Side-chain changes in a minibinder for ribosome-binding factor A

The target was ribosome-binding factor A from Bacillota.

Target sequence: MSIKQERLNQIIFKEVSEIIQFSLKDPNIGFVTITDVQVTNDYSYATIYVSFLGKQERNEAGIKALNHGKGFIRSELAKKLTIRKVPELLFKLDETLTKSRKIDAILQEIKKDDK

Starting minibinder: SRRRYKITLVLEDDGTLAIQIRAGNTVIIGRVPGITAAEFRRLAGRFGLDPTSEVDAESYLELLDFLLEKARKSKDPDAIAAIESIIRLVRREQ

All structures and effects on binding described here were computed, and none has been tested experimentally.

The first candidate introduced A82E into the binder's third helix, and the predicted complex was weaker. Alanine had packed against the target's loop residues F31 and L53. Glutamate kept only L53, while binder I28 lost its contact with L53 and binder A81 lost target G54. A larger, charged side chain probably suited this nonpolar patch poorly. The starting design remained the baseline.

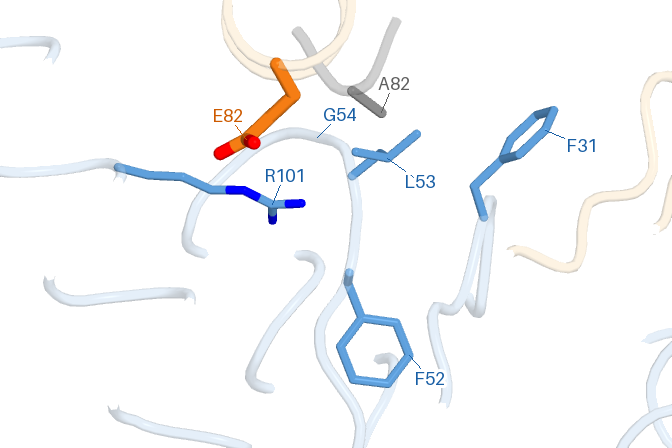
A82E near target F31, L53 and G54, with the old side chain gray, the new one orange and target residues blue. These views use one predicted model apiece and draw its polar contacts as dashes; the text goes by what most predictions agree on, which may be fewer bonds.

Modeling suggested that, with I29L and L68V together, the binder lost much of its affinity. I29, on the third strand, had packed against target S17, I20, Q21, V32 and I34, whereas L68, in the second helix, had no consistent target contact. The candidate could not be placed reliably on the target, and the pairing left the cause unclear. Both changes were dropped.

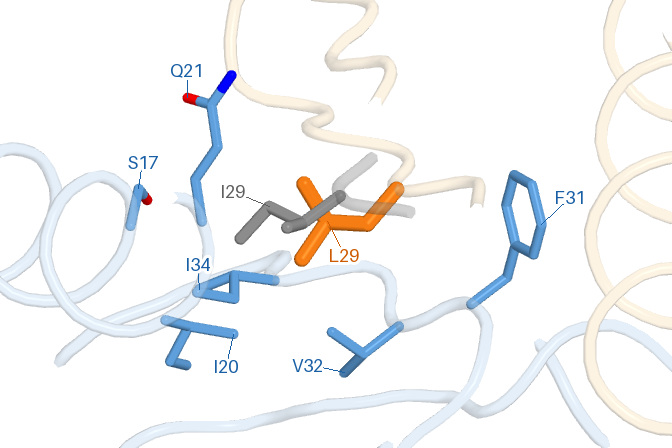
I29L laid onto the earlier pose, among target S17, I20, Q21, V32 and I34.

With I83V, affinity seemed likely to decrease. This third-helix isoleucine had only grazed target F31, yet shortening it left the binding arrangement uncertain. Such a light contact hardly explained the loss, so I83 may also have supported the binder's own packing. The baseline kept isoleucine.

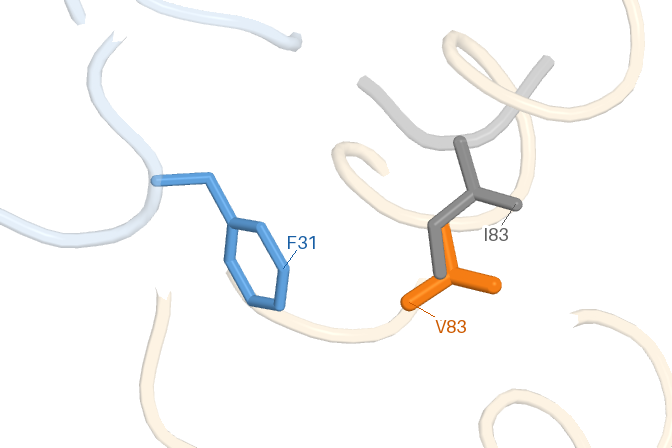
I83V beside target F31.

It appeared that I28M left predicted affinity about where it was. On the third strand, isoleucine had rested against target T33 and L53. The longer, more flexible methionine brushed these along with F31 and V32, apparently trading firm packing for lighter, wider contact. It was not adopted.

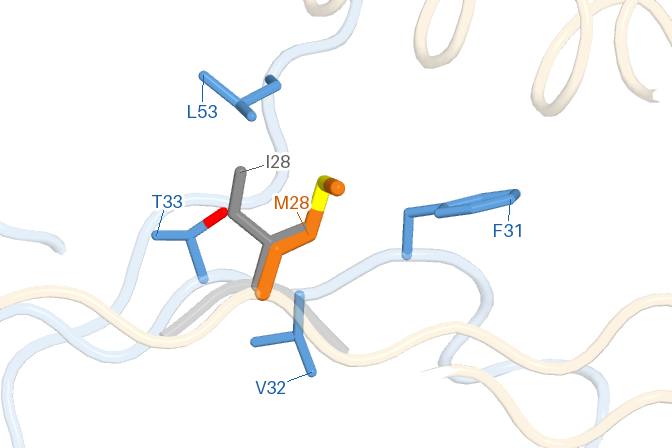
I28M with target F31, V32, T33 and L53.

When E12D and I29L were introduced, the modeled complex was tighter. On the first strand, E12 had only skimmed target Q21, F22 and K25, but the shorter aspartate formed a salt bridge with K25. L29 kept the backbone hydrogen bond to target V32 and the earlier packing, except against I34. The backbones of binder I19 and G30 gained hydrogen bonds to target Q21, while binder Q20 lost its own and binder I28 lost contact with L53.

Neither change could be credited alone, although leucine's acceptability here cast suspicion on L68V in the second candidate. This became the baseline.

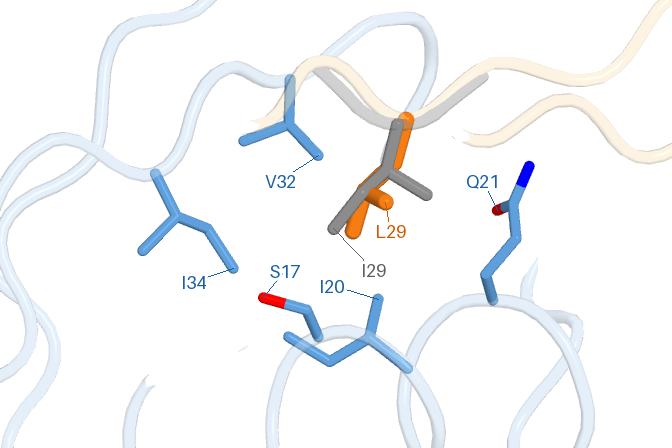
I29L among target S17, I20, Q21, V32 and I34.

Modeling indicated that, with I28L and I83V, the binder lost a great deal of affinity. In the baseline, I28 packed against target T33 and I83 against target F31, but the candidate had no dependable placement. I83V had already been unfavorable alone, and leucine, which prefers strands less than isoleucine does, may have added to the cost. Neither was kept.

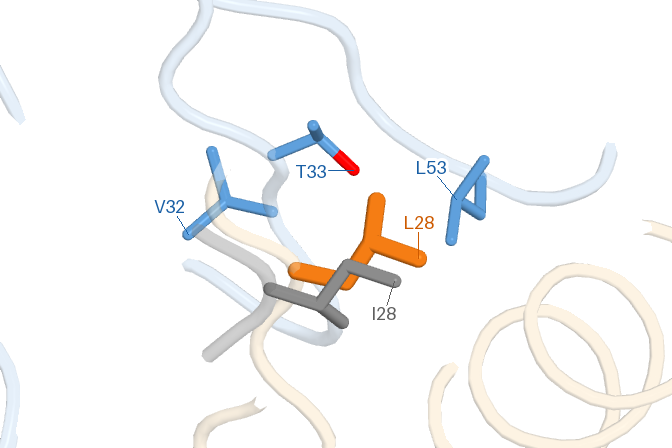
I28L laid onto the earlier pose, near target V32, T33 and L53.

With Q20M and L29A, affinity was expected to stay about the same. On the second strand, methionine settled against target S17, E18 and F22, which glutamine had touched only lightly. Alanine at 29 preserved the backbone bond to target V32 and contact with Q21, but gave up packing on S17, I20 and V32. A gain and a loss may have canceled, and the baseline stood.

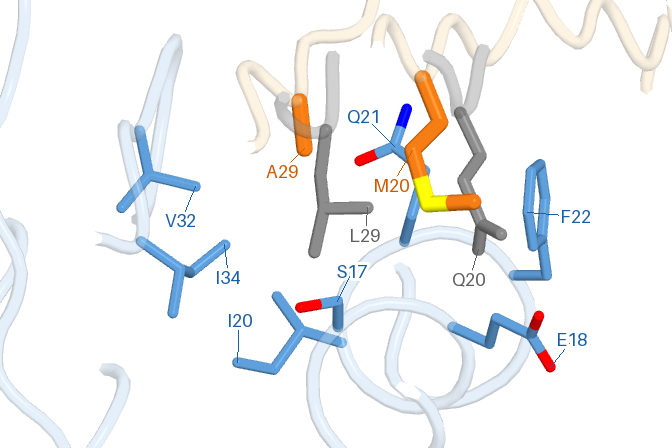
Q20M and L29A with target S17, E18, I20, Q21, F22 and V32.

It seemed that I19L and D78Y left predicted affinity far lower. The backbone of I19, on the second strand, had hydrogen-bonded to target Q21, and D78, in the third helix, had lain against target R58. Tyrosine added bulk and removed a negative charge beside that arginine, but without a trustworthy model of the complex, neither change could be singled out. Both were discarded.

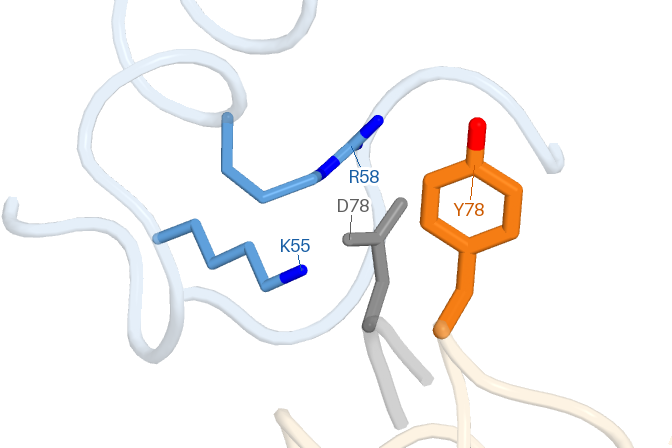
D78Y laid onto the earlier pose, near target K55 and R58.

When I19L was introduced alone, the predicted complex was much weaker, again with no settled arrangement. This change was therefore enough to account for the previous loss, leaving the effect of D78Y unknown. Leucine could in principle make the same backbone bond to target Q21, so isoleucine's branched shape probably mattered for holding the strand in position. I19 stayed.

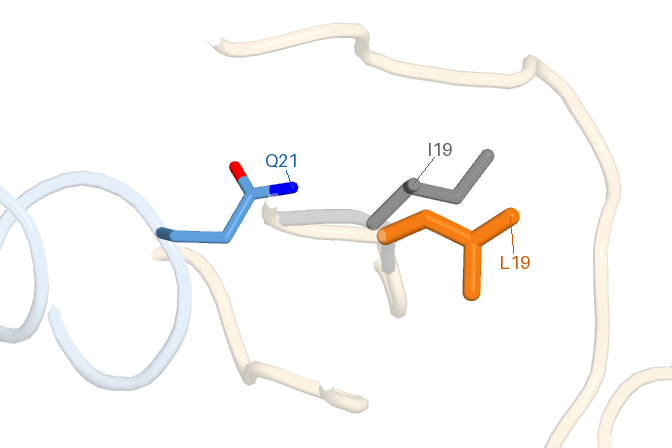
I19L laid onto the earlier pose, beside target Q21.

Modeling suggested that, with I28V, the binder gained affinity. Both residues packed against target T33, so the contacts did not explain the improvement. Valine branches close to the backbone like isoleucine, which suits a strand, and its smaller size may have fitted more easily. I28V joined the baseline.

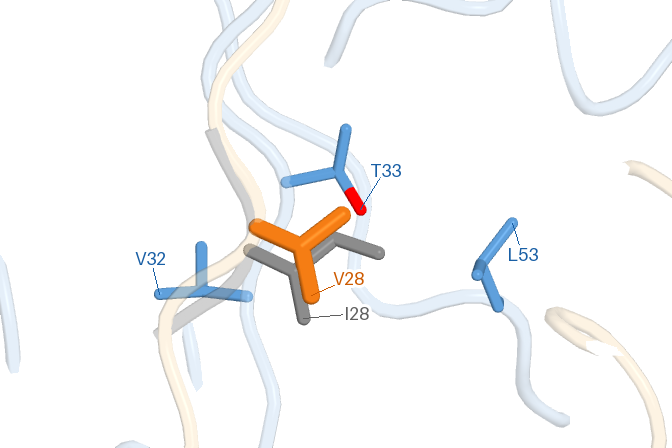
I28V near target V32, T33 and L53.

With A82K and R92A, affinity was expected to fall sharply, and the binder's position became uncertain. A82 had packed against target F31, and R92, farther along the third helix, had formed a salt bridge with target D104. The candidate put a long, charged residue at a nonpolar contact and removed the charge needed for that bridge. Either could have hurt, and both were dropped.

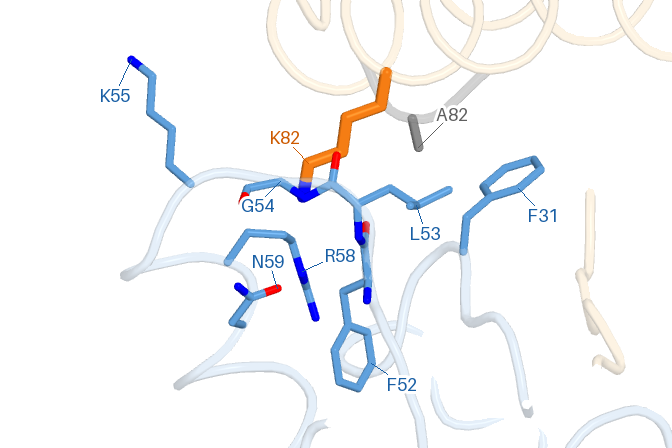
A82K laid onto the earlier pose, near target F31, L53, G54 and R58.

It appeared that A18L and G30F left predicted affinity much lower, with no convincing binding arrangement. A18, on the second strand, had packed against target Q21 and F22, while the backbone of G30, on the third, had hydrogen-bonded to Q21. Enlarging both small residues may have crowded this close approach, though their separate effects were unknown. The baseline was unchanged.

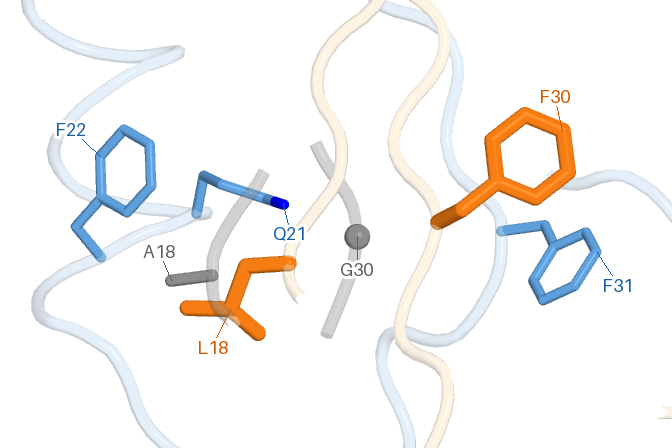
A18L and G30F with target Q21, F22 and F31.

When K73R was introduced, the computed complex was far weaker and could not be modeled with confidence. This second-helix lysine had no regular contact with the target, and arginine preserved its charge. The interface offered no explanation, and lysine was retained.

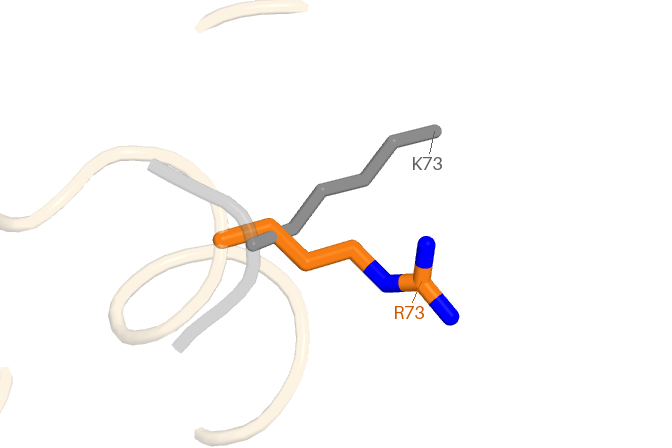
K73R laid onto the earlier pose, with no target residue close enough to draw.

Modeling indicated that, with Q20M alone, the binder gained affinity. Glutamine's glancing contacts with target S17, E18, Q21 and F22 gave way to packing on S17, E18 and F22. The flexible, nonpolar methionine probably lay better along the target's helix and its phenylalanine ring. This suggested that L29A had offset the benefit earlier, although the baseline had since acquired I28V. Q20M was carried forward.

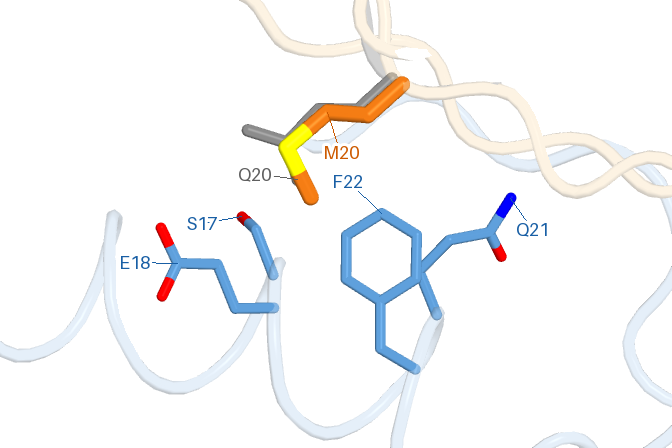
Q20M against target S17, E18, Q21 and F22.

With A79I and L89I, both in the third helix, affinity seemed likely to increase. Position 79 packed against target F31 before and after, with isoleucine offering the ring more nonpolar surface, while position 89 still only grazed target L53. Binder D12 also gained packing on target K25, and binder A81 on target K55. A79I was the more plausible contributor, but it was not isolated. Both entered the baseline.

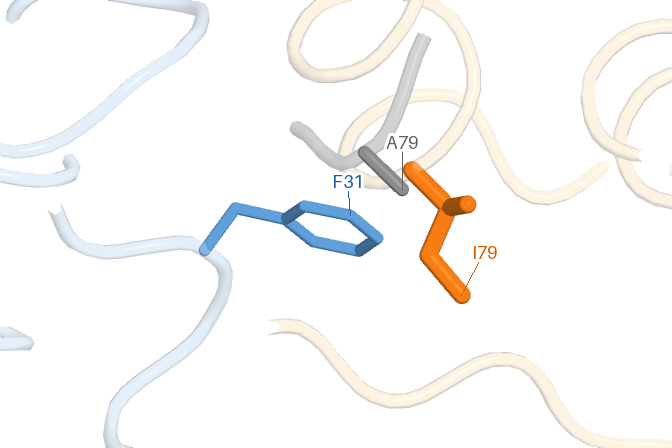
A79I beside target F31.

It seemed that A18E and A82L left predicted affinity far lower. Binder E18 formed a salt bridge with target K25 and kept F22, but lost Q21. Binder L82 kept target L53 but lost F31, as glutamate had there. Packing also disappeared between binder D12 and target K25, binder I79 and target F31, and binder A81 and target G54. The larger side chains may have displaced their neighbors, and neither was adopted.

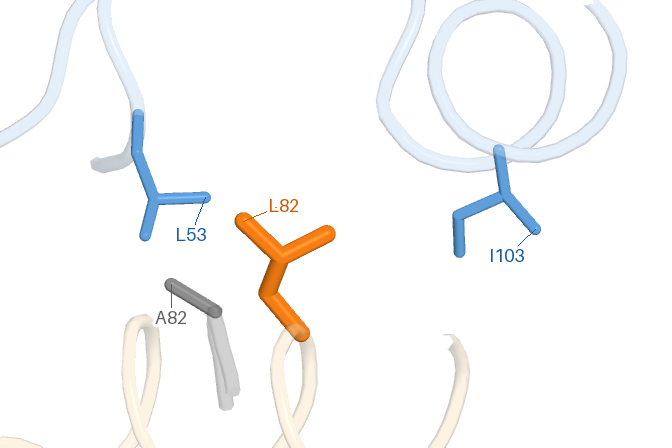
A82L near target L53 and I103, with the old binder laid onto the new pose.

The best design overall carried E12D, Q20M, I28V, I29L, A79I and L89I. It had a confidently modeled interface and was predicted to bind far better than the starting design.

Final minibinder: SRRRYKITLVLDDDGTLAIMIRAGNTVVLGRVPGITAAEFRRLAGRFGLDPTSEVDAESYLELLDFLLEKARKSKDPDIIAAIESIIRIVRREQ

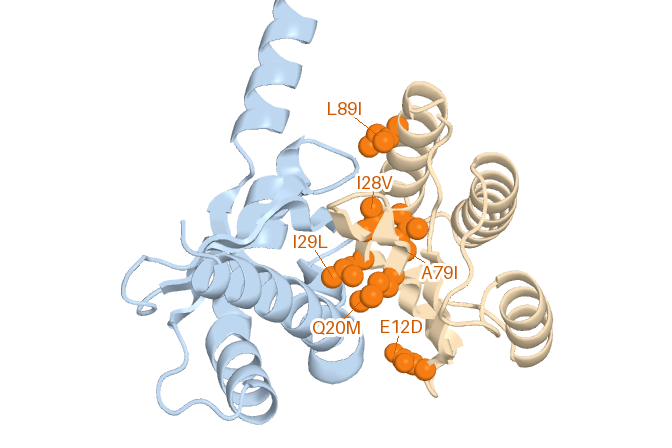
The final complex, with the target pale blue, the binder pale orange and side chains that differ from the start as orange spheres.

For this target, the predictions favored a binder strand paired through the backbones of V27 and L29 with target I34 and V32. Its side chains were nonpolar, with V27 on target F13, a compact valine at 28 on T33, and a residue of leucine's size at 29 reaching S17, I20 and Q21. Along the target's helix, the preferred design placed binder V10, A18 and M20 against F22, and hydrogen-bonded to Q21 through I19, G30 and R31. Complementary charges completed this region, with binder D12 meeting target K25 and binder R22 meeting target E18.

At the target's F31 and L53 loops, the predictions favored a nonpolar surface built from binder V32, I79, I83 and I86, with a small alanine at 82. They argued against larger or charged residues at 82 and, less certainly because those changes came in pairs, against added bulk at 18 and 30. They also disfavored I19L, I83V and K73R, conservative swaps whose costs the side-chain contacts gave little reason to expect.